User: The target is Daphnia STN1, a subunit of the CST complex: MDEQFEDREFWDSSETKVKLHESSLSAVYHFKLWIGTVRSLKQNVSDYKTAIFGQKVIAYVDVLGTVIDKVSYGKTDIYVLDDGSGVISCHVIKHTAELERIAELRASLQTDSSIMLICNEEDDGLENLLTILEKEKSEYSVGETLHVQGKLSFYKEEWKIFANTIRVVEFEEENHRCIELHHLYKNIYKRNE
The starting design is this 63-residue minibinder: MSKKEEKKKRQEIFELLVELAGNEKRIKKILDRKGVREKFYKGELTLNQFGKALKEAIEEVRS

A model of the two together, with the target as the first chain:
């Protein structure tokens, strides 16, 4: 039942101790939170680009919500996500250039030499990867449920999420996420309060 | 193709696919912990094997 991490002191003491390790930990770890929790986070007075979650300083979050509105601004799409606990804007750079790069890679693989010509493998690991990446870079529609990992940004008195990754999720995964969040809040995040 | 040219091409493919995957720092950390980058650069992994490893790293980051 005890916590697996020493939350506050881990972040504070590991900032120096884990600089090799923690400069990437704070940058890579996405906290799984209800959107309502994200909306209620207070800015860190020592670094306004980060938020205070209990005793922890966080910059990256992991949310799952249904798109209830979509607005396009030039090279950016904004998806408004709702998970029942709150609503938040998720900013996404349009992926047109990235989709073009994937298409170029596919073309080069068809013409390139020995690195790409392992013809007798039955595993299509590269094709599976490229298919996943292409789907993730497609535009999303109102009514889809999205799993978003991204960086917090405080703007005009509200937290926004600037997405690093997005994927569409199905009902079974949404249910699992709800169970997972309940467990995290009860057993892991309780020490943060 | 020389070994130097092959390694450079593998490096370019690695950086491109990791960039496209997102969460580049987390993905690289996972792949380096598992020795995937080094094995791929040396030609010890095929591109399909690398693709599978990268897909698994992506799933780890997003779970």
């Amino acid at each position: 039942m005890d916590e697996q991490f020493e939350d506050r002191e881990f972040w504070d003491s590991s900032e120096t101790k884990v600089k090799l390790h923690e400069s990437s930990l704070s940058a890579v770890y996405h906290f799984k939170l209800w959107i309502g929790t994200v909306r209620s986070l207070k800015q860190n007075v020592s670094d306004y680009k980060t938020a205070i979650f209990g005793q922890k300083v966080i910059a990256y979050v992991d949310v799952l919500g249904t798109v209830i509105d979509k607005v396009s601004y030039g090279k950016t799409d904004i998806y408004v996500l709702d998970d029942g606990s709150g609503v938040i804007s998720c900013h996404v750079i349009k992926h047109t250039a990235e989709l073009e790069r994937i298409a170029e890679l596919r073309a080069s693989l068809q013409t390139d030499s020995s690195i790409m010509l392992i013809c007798n493998e039955e595993d299509d690991g590269l094709e599976n990867l490229l298919t996943i990446l292409e789907k993730e870079k497609s535009e999303y529609s109102v009514g889809e449920t999205l799993h978003v990992q991204g960086k917090l940004s405080f703007y005009k008195e509200e937290w926004k999420i600037f997405a690093n990754t997005i994927r569409v999720v199905e009902f079974e995964e949404e249910n699992h996420r709800c169970i997972e969040l309940h467990h995290l809040y009860k057993n892991i995040y309780k020490r943060n309060e | 193709m020389s070994k130097k040219e092959e390694k450079k091409k593998r490096q370019e493919i690695f950086e491109l696919l990791v960039e496209l995957a997102g969460n580049e720092k987390r993905i690289k950390k996972i792949l380096d912990r598992k020795g995937v980058r080094e094995k791929f650069y040396k030609g010890e992994l095929t591109l399909n094997q690398f693709g599978k490893a990268l897909k698994e790293a992506i799933e780890e980051v997003r779970s």
How does it sit?

Reply: Its first and fourth helices lie against a largely helical face of the target. On helix 1, L16, L17 and L20 cover the target's R101, I102, L105 and L129, while K9 and E19 form salt bridges to the target's D112 and R101. On helix 4, L47, L54 and K55 meet the target's L126, L129 and I132, N48 hydrogen-bonds to the target's loop around D123, and R62 pairs with the target's E136. All structures and binding outcomes here are computed, with none measured in an experiment.

User: Rate R26->K, L54->V and I58->M together as a change to binding.

Reply: Neutral, by prediction, so the starting design remains the current lead. K26 only grazes the target's V28, V54 keeps leucine's contact with the target's L129, and M58 settles against the target's L133. The binder's K9 loses its contact with the target's I115, so small gains and losses may cancel.

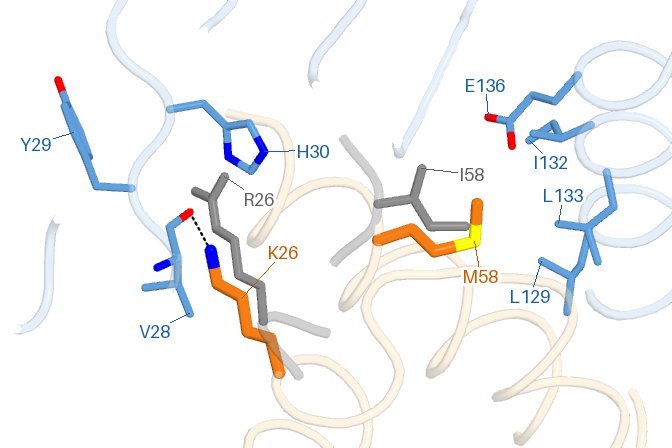
R26->K and I58->M near the target's V28, L129 and L133, with old side chains gray, new ones orange and target residues blue. Dashes in these pictures mark polar contacts in a single prediction; some don't hold up in repeat predictions, and the text doesn't count them.

User: Determine whether binding rises after N48->E, I58->F and R62->L.

Reply: No, it is predicted to fall, and the binder shifts. E48 gives up asparagine's hydrogen bonds to the target's E121 and L126 and brings a negative charge beside the target's D123. F58 rests on the target's L133, and L62 trades the salt bridge for contacts around the target's H147 and R167. Repulsion from the acidic loop is a plausible cause, though it isn't tested alone.

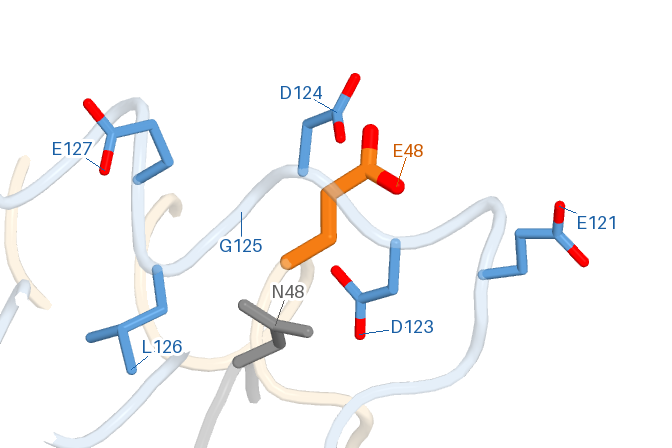
N48->E beside the target's E121, D123 and L126.

User: With K7->R, would the binder hold the target more firmly?

Reply: No, about as firmly as before in the prediction. Neither side chain makes lasting contact with the target, and the charge is unchanged, so the current lead stands.

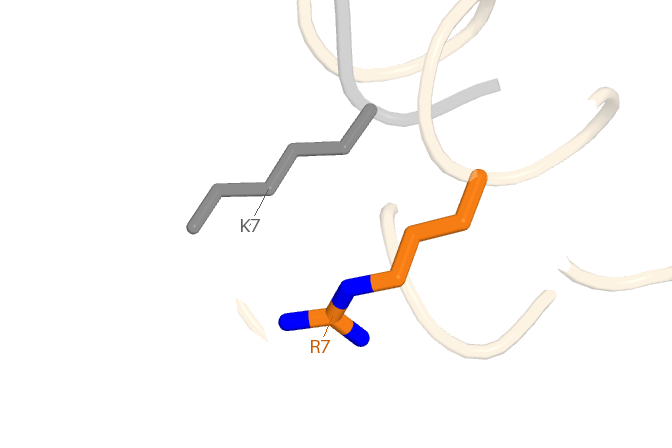
K7->R, with no target residue near enough to draw.

User: Should I expect K55->F, V61->A and R62->M to leave binding intact, or change it?

Reply: Expect it to stay intact, and the current lead with it. F55 lies against the target's I132 as lysine does, and position 61 has no stable contact either way. M62 drops the salt bridge to the target's E136 and leans on the target's R167, which suggests that bridge is dispensable.

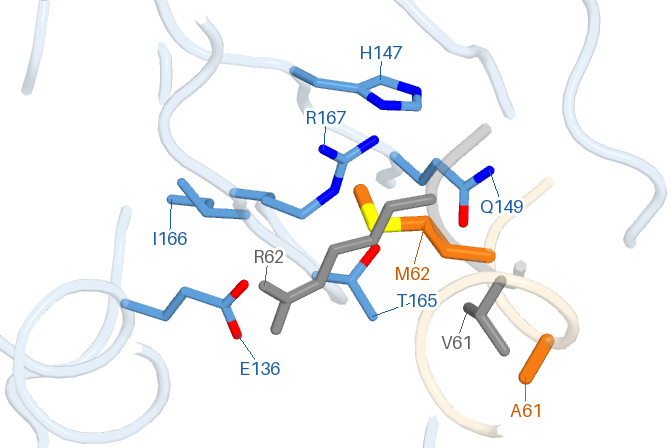
R62->M and V61->A near the target's E136, Q149 and R167.

User: Would a design with K7->R, N23->D and K55->I bind better or worse than the current lead?

Reply: Better, as modelled, and it becomes the current lead with all three replacements. Where lysine reaches only the target's I132, I55 also meets N128 and L129, a branched hydrocarbon against a mostly nonpolar patch. D23 gains contact with the target's N164, while R7 stays clear. Elsewhere, the binder's R26 now engages the target's H30 and Q149, and its R62 sits near the target's like-charged R167. K7->R is neutral alone, so the other two probably matter more, but their shares can't be separated.

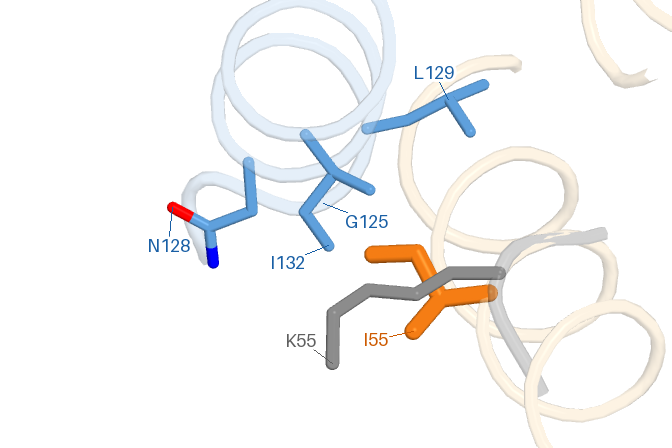
K55->I against the target's N128, L129 and I132.

User: How do E6->P, A21->R and R26->Y rate?

Reply: Harmful, by prediction, so none is kept. R26 lies along the target's V28 and H30 and hydrogen-bonds to H30 and Q149, whereas Y26 merely brushes the target's A27. R21 adds contact with the target's L133. P6 touches no target residue, but proline can disturb a helix, so the lost arginine may not be the only cost.

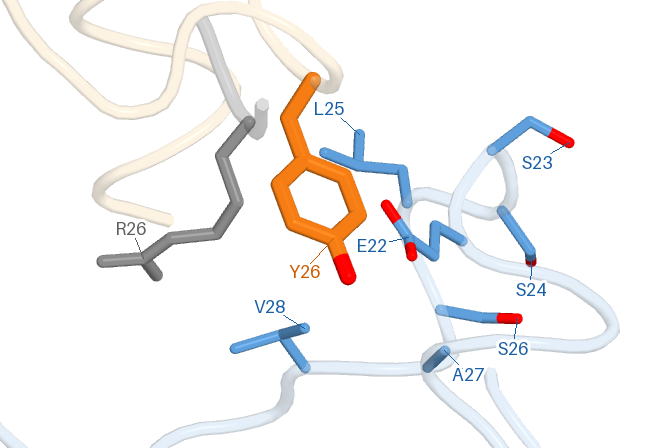
R26->Y near the target's L25, A27 and V28.

User: Does binding rise after R62->H?

Reply: Yes, it is predicted to rise, and this design becomes the current lead. Arginine pairs with the target's E136 but also puts its positive charge near the target's R167. Histidine, shorter and mostly uncharged, gives up the bridge and still rests against R167. The binder's N48 also gains a hydrogen bond to the backbone of the target's D123. Relief of repulsion may explain the gain. Leucine and methionine bring no such gain here, but they come with other replacements, in an earlier design where that repulsion isn't seen.

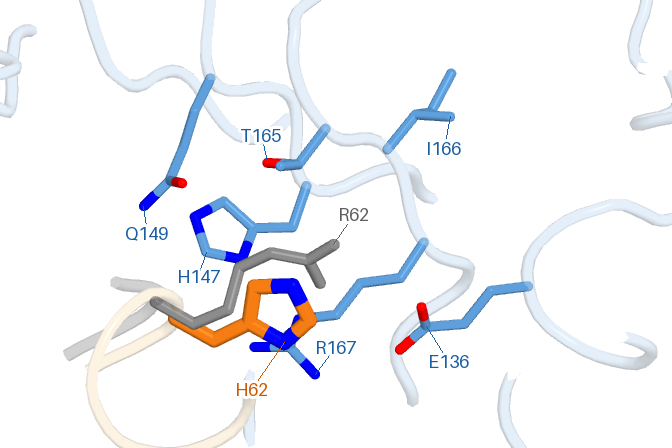
R62->H beside the target's E136, H147 and R167.

User: Would Y41->F give a firmer hold?

Reply: No, the computed hold is about the same, and the current lead stays. The replacement removes a hydroxyl on helix 3, where neither ring keeps contact with the target.

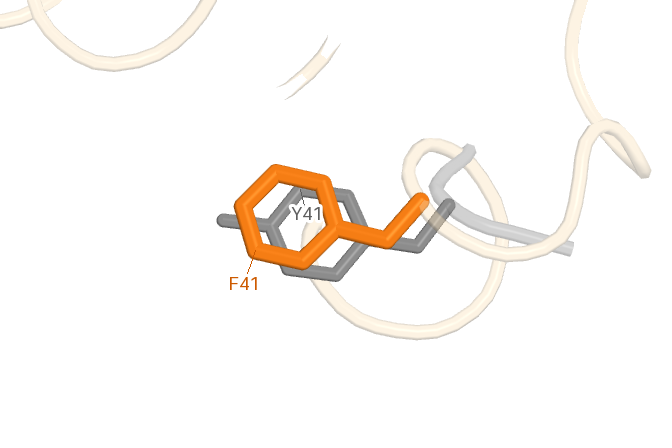
Y41->F, with no target residue within drawing distance.

User: Should I expect F40->M, Y41->F and G51->A to change binding?

Reply: Yes, expect a large change for the worse. The binder takes a different pose: positions 40 and 41, previously off the interface, meet the target's D7 and W11, and position 51 moves from near the target's L126 to I118. Y41->F is neutral alone, which points to the other replacements or the combination. The new contacts don't explain why the binder moves.

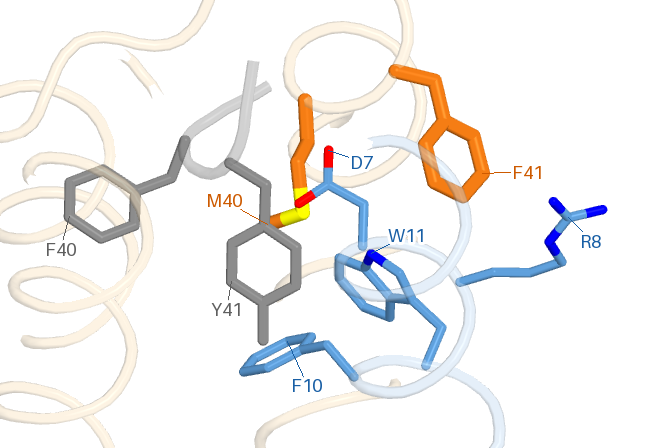
F40->M and Y41->F near the target's D7, R8 and W11, with the earlier binder superimposed.

User: Would G51->A by itself bind better or worse than the current lead?

Reply: Neither; it is predicted to be about the same and isn't adopted. The added methyl turns glancing contacts with the target's G125, L126 and L129 into closer ones, but the binder's L16 and L17 lose the target's L105. This makes F40->M the main suspect in the previous design, alone or in combination, perhaps because phenylalanine supports the binder's fold.

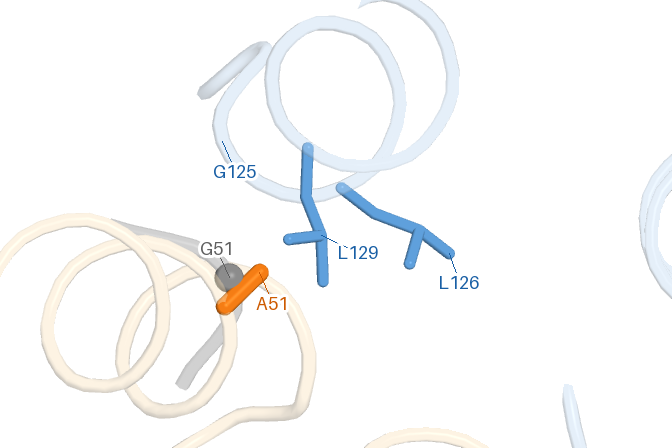
G51->A facing the target's G125, L126 and L129.

User: Rate K39->R as a change to binding.

Reply: Most likely neutral, according to the prediction. One positive side chain replaces another, away from the target. The binder's R26 loses contact with the target's V28 at no evident cost, and the current lead is unchanged.

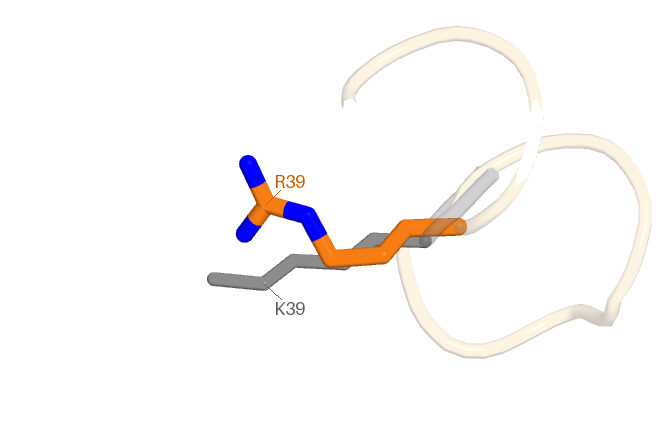
K39->R, with no target residue close enough to show.

User: Determine whether binding rises after K25->Q, R26->F and L47->I.

Reply: No, predicted binding falls steeply. F26 keeps none of arginine's contacts with the target's L25, V28, H30 and Q149. L47 nestles among the target's I118, C119 and L126, with a backbone hydrogen bond to I118, but I47 retains only L126, perhaps because branching next to the backbone fits poorly. Position 25 is off the interface before and after. Either loss could drive the drop.

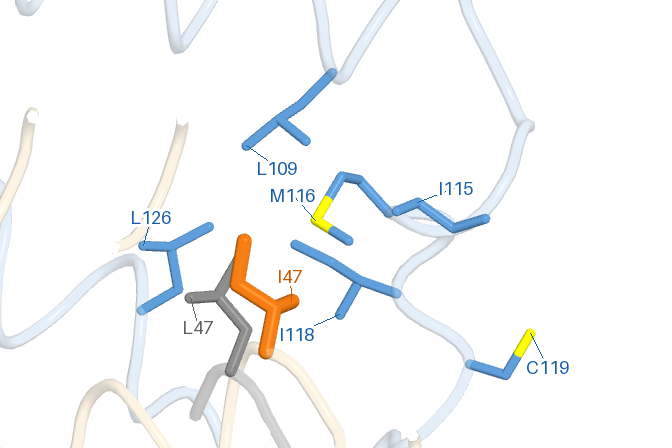
L47->I among the target's I118, C119 and L126.

User: With L16->Q, L17->K and L47->M, would the binder hold on more firmly?

Reply: No, far less firmly in the prediction. The leucines normally cover the target's L105, L126 and L129. This design lands elsewhere, with Q16 by the target's G143, K17 hydrogen-bonded to the target's T66 and T145, and M47 by the target's D82. Burying polar or charged groups against leucines is costly, which probably disfavors the original site.

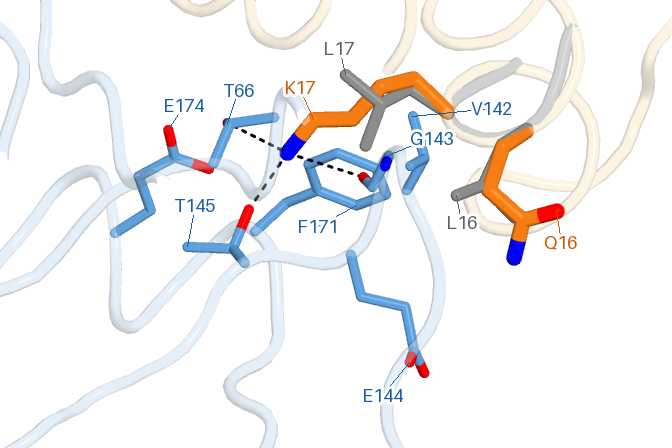
L17->K and L16->Q near the target's T66, G143 and T145, with the earlier binder overlaid.

User: Should I expect L16->Y, E24->D and K52->R to leave binding intact?

Reply: No, expect a change for the worse. Y16 keeps leucine's contacts with the target's R101 and L105 and adds a hydrogen bond to the R101 backbone. R52 forms a salt bridge with the target's D123, which lysine only skims, and position 24 stays clear. The contacts look richer, so they don't account for the decline.

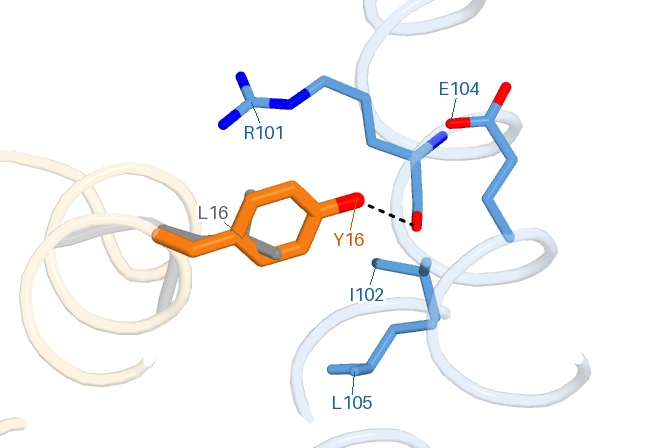
L16->Y beside the target's R101 and L105.

User: Would the K52->Y design bind better or worse than the current lead?

Reply: Neither, as modelled, so it isn't carried forward. Tyrosine lies over the target's D123 and G125 and hydrogen-bonds to D124, more than lysine manages. The binder's L16 loses the target's L105, however, which may offset that.

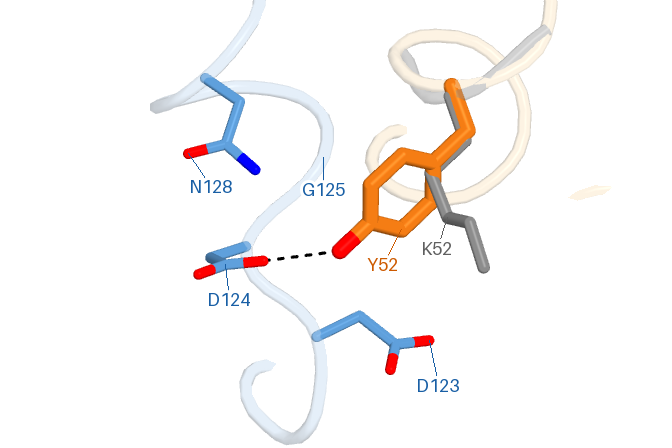
K52->Y over the target's D123, D124 and G125.

User: How do R10->L, K25->D and S63->Y rate?

Reply: Very harmful, by prediction. L10 touches the target's I118 as arginine does, but Y63 loses serine's backbone hydrogen bond to the target's K32. The binder shifts, bringing the reversed charge at position 25 against the target's L20 and separating the binder's R26 from the target's H30. Disturbing this edge of the interface may be the cost, though no replacement can be singled out.

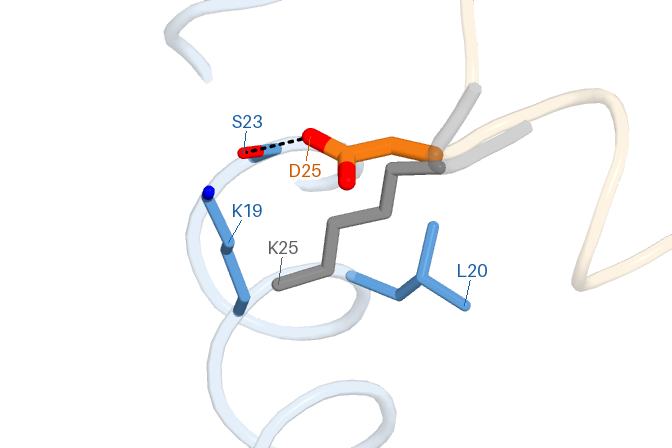
K25->D near the target's K19, L20 and S23, with the earlier binder superimposed.

User: Does binding rise after L17->I, R26->H and K28->R?

Reply: No, it is predicted to fall sharply. I17 keeps the target's L105 but loses L129, H26 makes none of arginine's contacts, and position 28 remains off the interface. The binder's V61 and S63 also lose their backbone hydrogen bonds to the target's Q149 and K32. Histidine may be too short to replace arginine here, though the change at 17 could contribute.

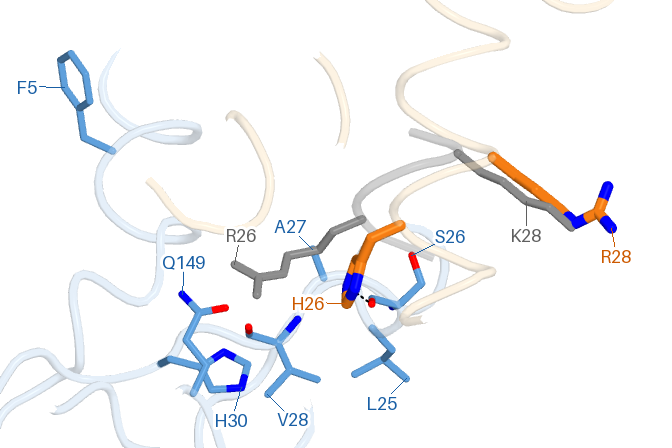
R26->H and K28->R near the target's L25, V28, H30 and Q149.

User: Which design is best overall?

Reply: The one carrying K7->R, N23->D, K55->I and R62->H. It is predicted to bind far better than the start, and its interface is modelled with confidence.
Its sequence is: MSKKEERKKRQEIFELLVELAGDEKRIKKILDRKGVREKFYKGELTLNQFGKALIEAIEEVHS

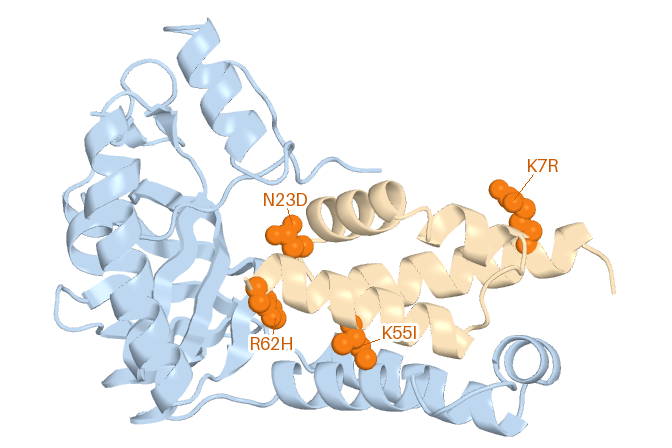
The final complex, with the target pale blue, the binder pale orange and side chains that differ from the start as orange spheres.

User: What does this target want from a binder?

Reply: The predictions favor a nonpolar center: binder leucines at 16, 17, 20 and 47, with L54 and I55, covering the target's I102, L105, I118, L126, L129 and I132. Around it, the binder's K9 and E19 pair with the target's D112 and R101, and its neutral N48 hydrogen-bonds to the backbone of the target's acidic loop.

They also favor a long, hydrogen-bonding arginine at binder position 26, reaching the target's H30 and Q149, and histidine over arginine at 62, beside the target's R167. Only the latter preference rests on an isolated replacement.

Features to avoid, inferred from designs with several replacements, are polar residues at binder positions 16 and 17, isoleucine at 17 or 47, an acid at 48, rings at 26 and the loss of F40. Conservative replacements at 7, 39 and 41, or extra contacts at 51 and 52, bring no predicted gain on their own.